# Fitting a helical minibinder to a CI repressor

A small, highly charged protein poses an awkward chemical problem. Its surface groups are already well served by water, so a binder has to replace that water with well-placed polar partners while finding some nonpolar surface to bury. Our target is a CI repressor from Alphaproteobacteria, possibly just one domain of it, and the minibinder has 89 residues.

Target sequence: MSNSENIAREALREAKKAVGTVKLAQGLGIRSQAVSGWYMVPPRRVLDVERLSGVPRWRLRPDLYPSPEAAA

Starting binder: NRRIRLVQRRLRRLELLMRRINRRIGLLIQYANERNTTLGAGGGAAAAAQAAIRALQRLRLRVTDYFDERIDKYDELLLKMEQEEQQQQ

This is the structural model for those sequences.
């Protein structure tokens, strides 16, 4: 498992823990079973999950969003 | 409702297929890591094994993204169908 995959999976776990899987799914307009089954946050959901959970996009999907330090 | 059950079955099959594919990719990565460790750090065989591992990791990301997009679309459809059925009852 790549380092970015490890980060992304941990970030998803933190988002679920911070908000609750049911409340996260409600905020996204999808069933909780979809959120429960995610391997990583899907690309089109990253910004919404960041907004709902406070977990930043560069942690949710480091493969898609550079961290502020790396982009600087 | 028969239509809802058909969509539910299709959604479950997509989830199972994605997990099966990603599990097989994970086994290939584990095998490549074990071979790389056994062969040691020397030569082009180690570099080839590392390249294969990175390619398999990228494949797993692409497979996951492909299936999650389709699963999300079916999940949204299922939610709408369930809401429509309850309004008719």
């Amino acid at each position: 498992m790549s380092n970015s995959e490890n980060i992304a999976r941990e970030a998803l776990r933190e988002a679920k823990k911070a908000v609750g899987t049911v409340k996260l799914a409600q905020g996204l307009g999808i069933r909780s079973q979809a959120v429960s089954g995610w391997y990583m946050v899907p690309p089109r959901r990253v910004l919404d999950v960041e907004r709902l959970s406070g977990v930043p996009r560069w942690r949710l999907r480091p493969d898609l969003y550079p961290s502020p330090e790396a982009a600087a | 409702n028969r239509r809802i059950r058909l969509v539910q079955r299709r959604l479950r099959r997509l989830e199972l297929l994605m997990r099966r594919i990603n599990r097989r990719i994970g086994l290939l990565i584990q095998y490549a890591n074990e071979r790389n460790t056994t062969l040691g750090a020397g030569g082009g065989a180690a570099a080839a094994a590392q390249a294969a591992i990175r390619a398999l990791q990228r494949l797993r990301l692409r497979v996951t993204d492909y299936f999650d997009e389709r699963i999300d679309k079916y999940d949204e459809l299922l939610l709408k169908m369930e809401q429509e059925e309850q309004q008719q009852q």

All the structures and binding effects here are computed, and none is measured. Each round makes one or more swaps in the binder and compares the result with the current lead, meaning the best design so far. The first lead is the starting binder, which the modelling cannot place on the target with confidence.

## Round 1: Ile29 to Gln

Ile29, in the binder's first helix, has no known target partner. The change to Gln decreases the binder's predicted affinity. The variant has no reliable placement either, so contacts cannot explain the drop, and Ile stays.

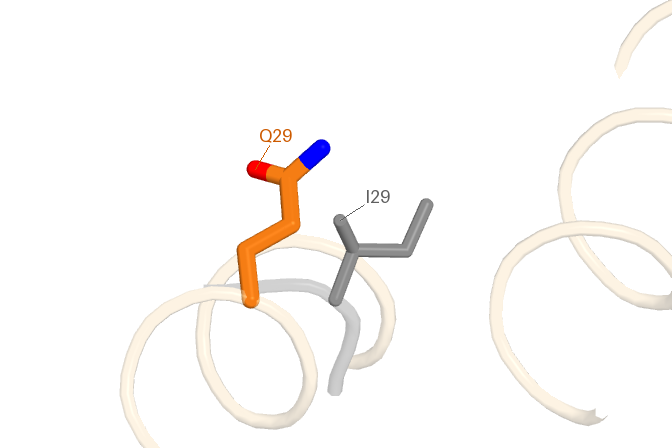
Ile29 to Gln, with the old binder overlaid on the new pose and no target residue near enough to draw; close-ups show old side chains in gray, new ones in orange and target residues in blue. In every panel, a dashed line is a polar contact in that particular model; the text goes by what most predictions agree on, which may be fewer bonds.

## Round 2: Gln57 to Met, Lys73 to Arg, Asp75 to Glu and Glu76 to Asp

All four positions lie in the second helix, with their contacts undefined. The variant is predicted to be less able to bind the target, and its docking remains uncertain. Every charge is preserved, but reach and shape differ. No single swap can be blamed, and none is kept.

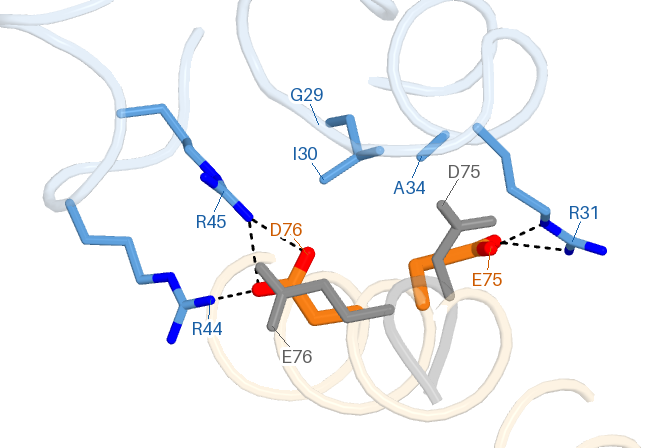
Asp75 to Glu and Glu76 to Asp, with target Gly29, Ile30, Arg31, Ala34, Arg44 and Arg45.

## Round 3: Leu11 to Ala and Glu76 to Lys

This pair trims a first-helix leucine and reverses a second-helix charge, neither with an established partner. The computed call on binding is unfavorable. Extra positive charge may suit an arginine-rich target poorly, but there is no trustworthy complex to check, and Ala11 could also be responsible. Both are dropped.

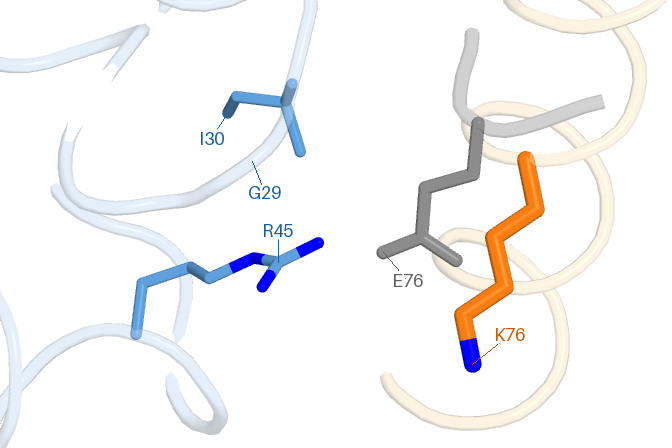
Glu76 to Lys, with target Gly29, Ile30 and Arg45.

## Round 4: Asp65 to Glu

Asp65, in the second helix, has no assignable contacts, and Glu extends its acid by one carbon. The change lowers modelled affinity, so Asp stays. The binding mode is still unresolved, though the result hints that length matters here as well as charge.

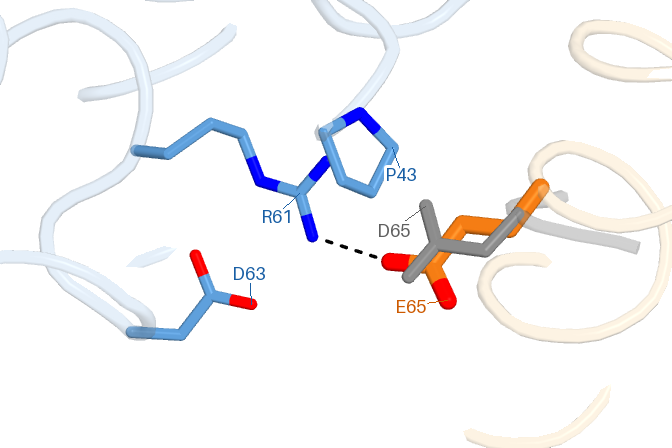
Asp65 to Glu, with target Pro43, Arg61 and Asp63.

## Round 5: Leu78 to Glu

Leu78 sits late in the second helix, its partners unknown. The Glu variant is expected to bind less well and is set aside. It also fails to dock convincingly, which leaves the cause open.

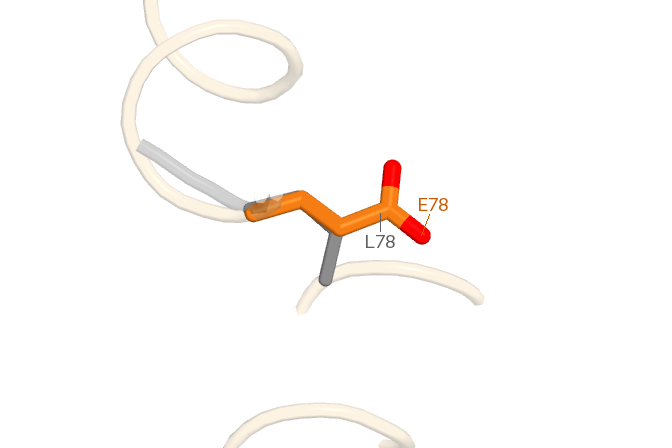
Leu78 to Glu, with the old binder overlaid on the new pose and no target residue within drawing range.

## Round 6: Thr64 to Arg and Leu78 to Asp

Two uncharged second-helix residues, neither with defined contacts, become charged. The prediction is unfavorable, and the lead is unchanged. No dependable pose emerges. An acid at 78 features in a loss again, although Arg64 may contribute this time.

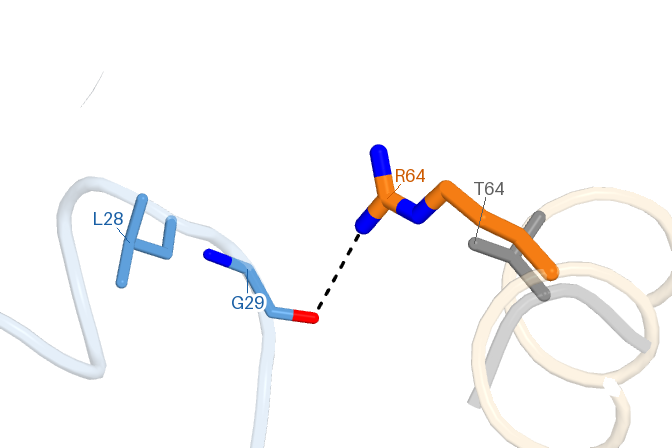
Thr64 to Arg, with the old binder overlaid on the new pose, showing target Leu28 and Gly29.

## Round 7: Asp68 to Gln

Asp68 is another second-helix acid without a known partner. Changing it to Gln increases predicted affinity, and the variant becomes the current lead.

Now there is a credible complex. Gln68 hydrogen-bonds to the backbone of target Tyr39 and Met40, in a loop. Gln reaches farther than Asp, can donate hydrogen bonds as well as accept them, and is cheaper to bury. That plausibly suits a stretch of backbone flanked by nonpolar side chains.

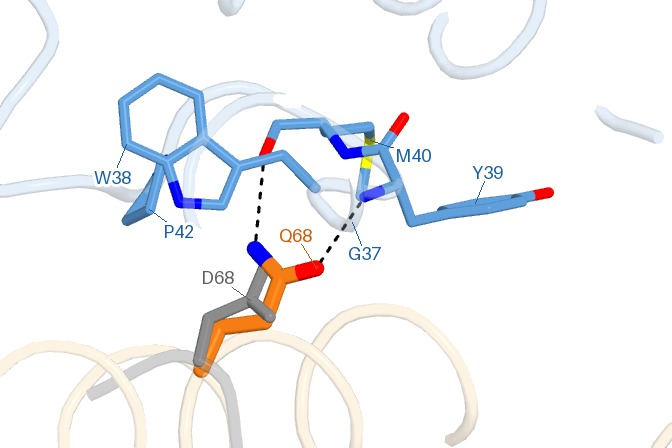
Asp68 to Gln, with target Gly37, Trp38, Tyr39, Met40 and Pro42.

## Round 8: Asp65 to His

In the current lead, Asp65 rests against target Pro43 and forms a salt bridge with target Arg61, despite the like charge of target Asp63 nearby. The His variant is predicted to be far less able to bind, and is discarded.

The complex loses its defined pose. A bulky, mostly neutral ring probably cannot replace the salt bridge. Together with round 4, this suggests that the position needs both negative charge and a short side chain.

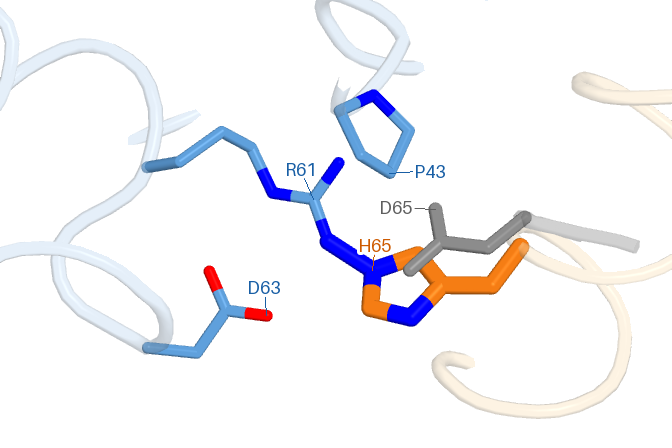
Asp65 to His, with target Pro43, Arg61 and Asp63.

## Round 9: Leu79 to Ser

Leu79, late in the second helix, lies against target Ile30 and Arg31. For Ser, the computed call is unfavorable, so Leu stays. Ser still touches target Arg31 but loses Ile30, presumably because it is too small and polar to cover that hydrophobic side chain.

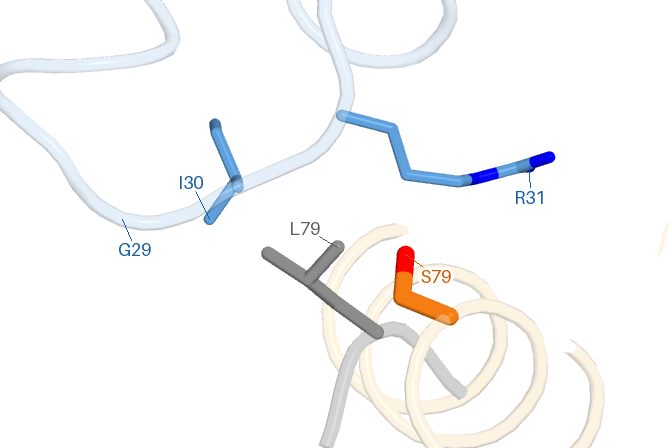
Leu79 to Ser, with target Gly29, Ile30 and Arg31.

## Round 10: Leu61 to Ile

Binder Leu61, in the second helix, nestles against target Glu5 and Met40. The switch to Ile raises predicted affinity and is carried forward.

Ile has the same partners, while binder Leu79 picks up a contact with target Gly29. Branching closer to the backbone may seat the helix a little differently, but the contacts do not clearly explain the gain.

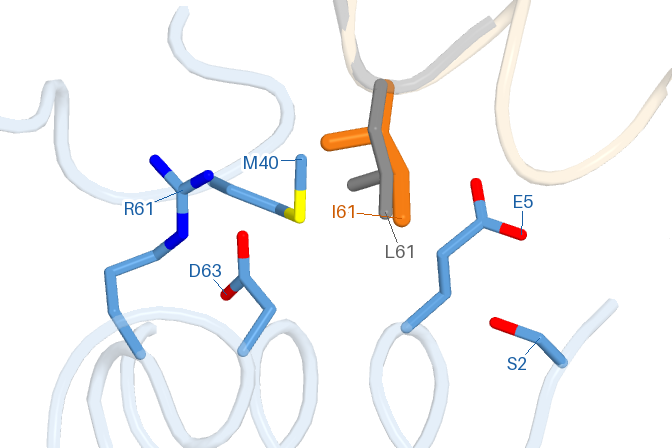
Leu61 to Ile, with target Ser2, Glu5, Met40, Arg61 and Asp63.

## Round 11: Thr64 to Pro

Thr64 leans on target Tyr39 from within the second helix. The Pro variant is expected to bind much more weakly, and it no longer has a reliable placement. Proline lacks the backbone NH that a helix needs, so it likely distorts the very segment facing the target. Thr stays.

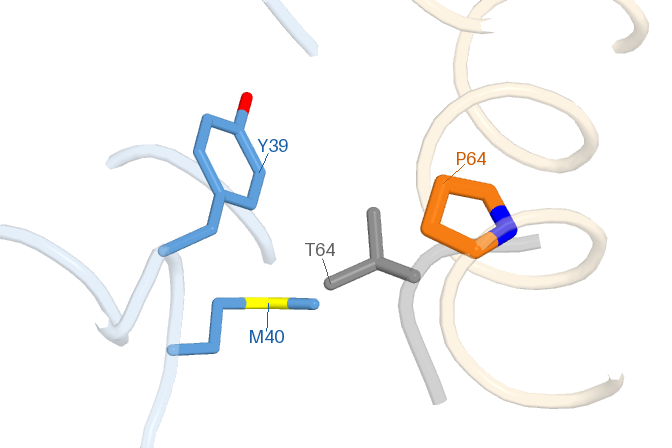
Thr64 to Pro, with the variant overlaid on the earlier design's pose, showing target Tyr39 and Met40.

## Round 12: Phe67 to Leu

Phe67, in the second helix, makes no persistent contact with the target. The computed call for Leu is neutral, and the lead keeps Phe.

Leu makes no lasting contact either, but its neighbors shift. Binder Gln68 trades its backbone hydrogen bonds for packing against target Pro42, and binder Asp72 loses its salt bridge to target Arg45. Apparently those particular hydrogen bonds are not the whole value of Gln68.

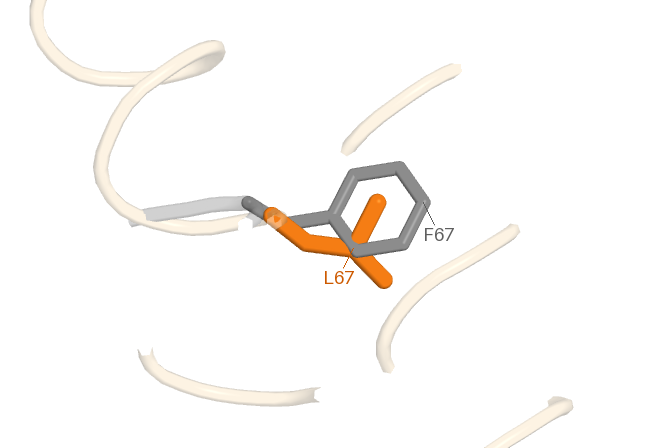
Phe67 to Leu, with no target residue close enough to show.

## Round 13: Glu82 to Ile

Glu82, toward the end of the second helix, only grazes target Arg31. The change to Ile leaves predicted affinity about the same and is not adopted. Ile has no steady partner, while binder Thr64 gains a contact with target Met40. Position 82 seems too peripheral for its charge to matter much.

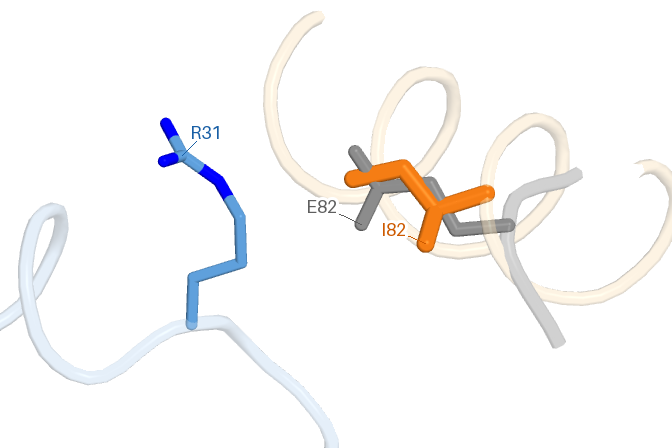
Glu82 to Ile, with target Arg31.

## Round 14: Arg60 to Gln, Asp65 to Arg, Asp72 to Thr and Asp75 to Glu

All four second-helix residues form salt bridges: Arg60 with target Glu5, Asp65 with target Arg61, and Asp72 with target Arg44 and Arg45. Asp75 pairs with target Arg31, hydrogen-bonds to its backbone, and packs against it and target Ala34.

This variant is predicted to be far less able to bind, and is dropped. No convincing pose survives. The swaps remove complementary charges at 60 and 72 and aim an arginine at a target arginine from 65. Broken charge pairing is the likely cause, though the individual costs cannot be separated.

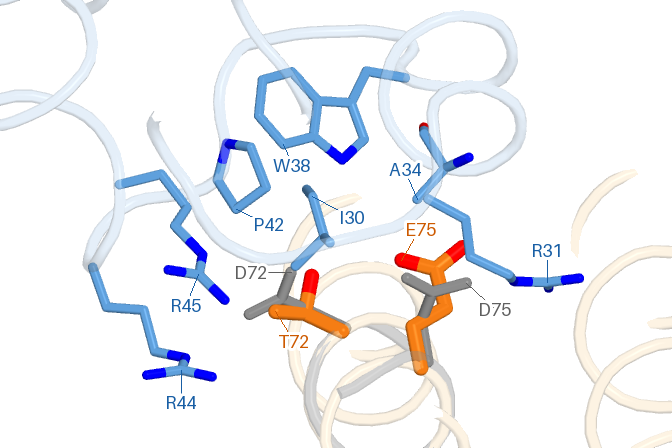
Asp75 to Glu and Asp72 to Thr, with the variant overlaid on the earlier design's pose, showing target Arg31, Ala34, Trp38, Arg44 and Arg45.

## Round 15: Met18 to Lys and Asn22 to His

Neither of these first-helix residues holds a steady contact with the target. The computed call on the pair is favorable, and both enter the current lead.

Lys18 hydrogen-bonds to the backbone of target Gly37, and His22 lies against target Tyr39, while binder Leu79 lets go of target Gly29. A long amine suits an exposed carbonyl, and an imidazole offers a flat face to an aromatic ring. Recruiting the first helix probably explains the gain, with credit going to the pair.

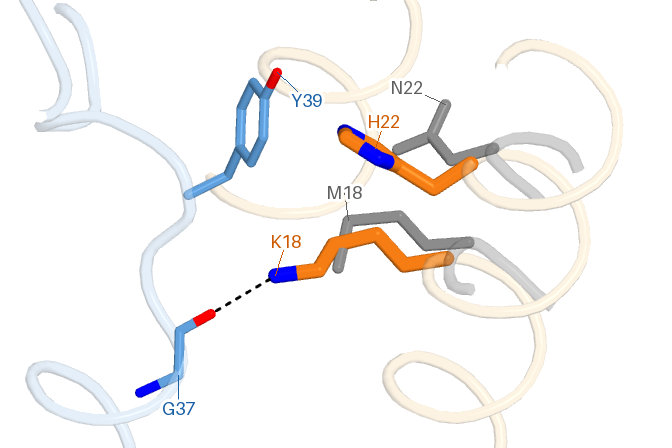
Met18 to Lys and Asn22 to His, with target Gly37 and Tyr39.

## Round 16: Glu69 to Asp

Glu69, in the second helix, rests against target Arg44. Shortening it to Asp does not appreciably alter predicted affinity, so Glu stays. Asp69 forms a salt bridge with that arginine, and binder Asp72 gains packing against target Ile30. The new ion pair may simply offset the packing it replaces and the water it displaces.

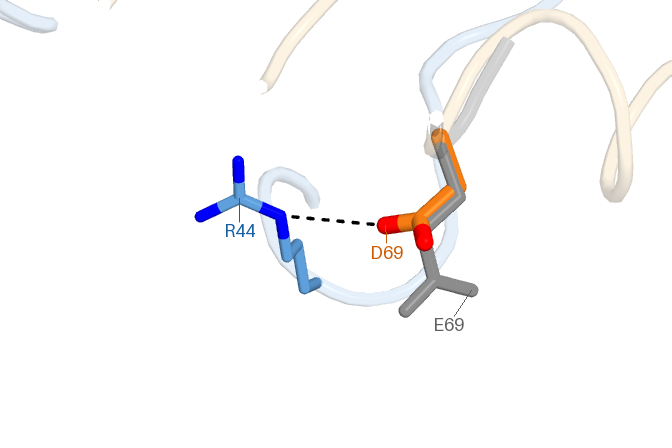
Glu69 to Asp, with target Arg44.

## Round 17: Asp72 to Asn and Leu78 to Arg

Asp72 pairs with target Arg44 and Arg45, while Leu78 just brushes target Arg31. The double variant is expected to bind far less well, and neither swap is kept.

Its placement becomes uncertain. Asn keeps the shape of Asp without the charge, and Arg78 adds positive charge near a target arginine. Either could hurt, and since acids at 78 also appear in losses, losing Leu itself may matter.

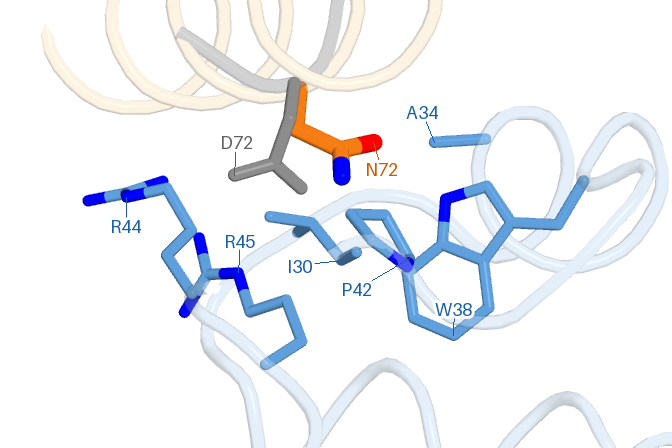
Asp72 to Asn, with the variant overlaid on the earlier design's pose, showing target Trp38, Pro42, Arg44 and Arg45.

## Round 18: Asp65 to Gln and Glu69 to Arg

Asp65 still pairs with target Arg61 beside Pro43, and Glu69 lies against target Arg44. The prediction is strongly unfavorable, and the lead stands.

Again the pose is lost. Gln cannot form the salt bridge, and Arg69 would likely repel target Arg44. The effects are entangled, but they fit the other losses at position 65.

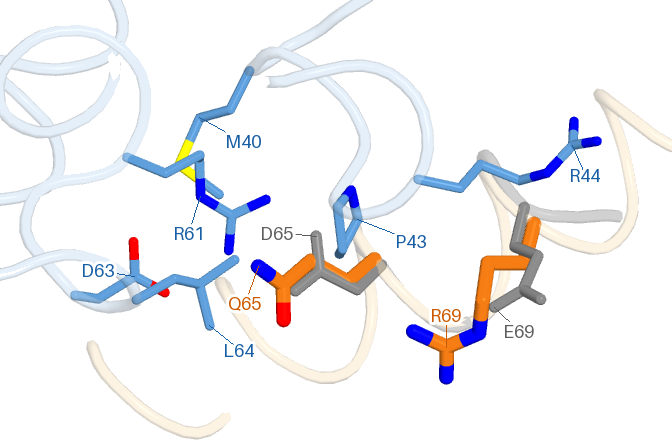
Asp65 to Gln and Glu69 to Arg, with the variant overlaid on the earlier design's pose, showing target Pro43, Arg44, Arg61 and Asp63.

## Round 19: Ile21 to Ala, Thr64 to Val, Asp72 to Glu and Glu82 to Asp

In this lead, first-helix Ile21 and second-helix Glu82 have no steady target contacts. Thr64 touches target Tyr39, and Asp72 pairs with target Arg44 and Arg45. Together the swaps increase predicted affinity, and all four are kept.

Ala21 and Asp82 make no lasting contacts, and Val64 stays on target Tyr39. Glu72 gives up target Arg44 but keeps Arg45, hydrogen-bonds to Trp38 and packs against Pro42. Binder His22 gains a hydrogen bond to target Glu5, Gln68 exchanges its backbone bonds for packing on target Pro42, and Leu79 loses target Ile30. A longer acid at 72 and a more hydrophobic residue at 64 are both plausible contributors, but neither is tested alone.

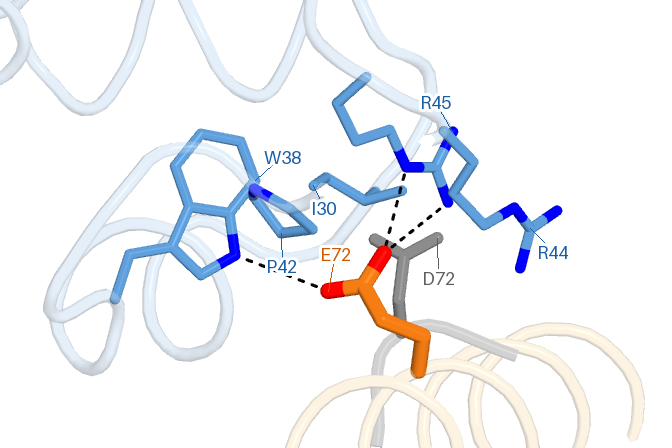
Asp72 to Glu, with target Ile30, Trp38, Pro42, Arg44 and Arg45.

## The best design and what the target asks for

The round 19 variant is the best overall, with a confidently modelled interface and far better predicted binding than the start. It carries the swaps from rounds 7, 10, 15 and 19.

Final binder: NRRIRLVQRRLRRLELLKRRAHRRIGLLIQYANERNTTLGAGGGAAAAAQAAIRALQRLRIRVVDYFQERIEKYDELLLKMDQEEQQQQ

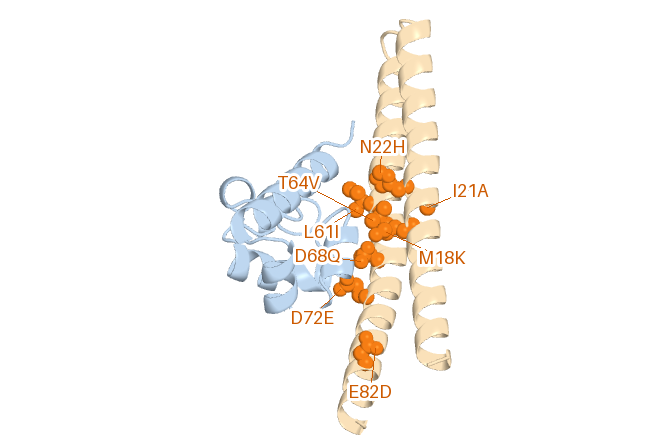
The whole final complex, with the target in pale blue, the binder in pale orange and the side chains that differ from the start as orange spheres.

The predictions favor a second helix that presents acids to the target's arginines. Binder Asp65 pairs with target Arg61, Glu72 and Glu76 with target Arg45, and Asp75 with target Arg31. The clearest requirement is a short acid at 65, where every replacement accompanies a loss. At the other end of the interface, binder Arg60 pairs with target Glu5, and Gln57 meets target Met1 and Ser2.

Around the target loop from Trp38 to Pro42, the predictions favor uncharged side chains: Ile61 on target Met40, Val64 on target Tyr39 and Gln68 on target Pro42. The first helix helps with a hydrogen-bond donor, Lys18, at the backbone of target Gly37, and a polar ring, His22, by target Tyr39 and Glu5. Positions 67 and 82 look tolerant in the swaps tried.

The predictions argue against proline at 64, Asp at 68 and Ser at 79. More tentatively, they disfavor charged residues at 78 and any neutralizing or reversing of the acids that face the target's arginines.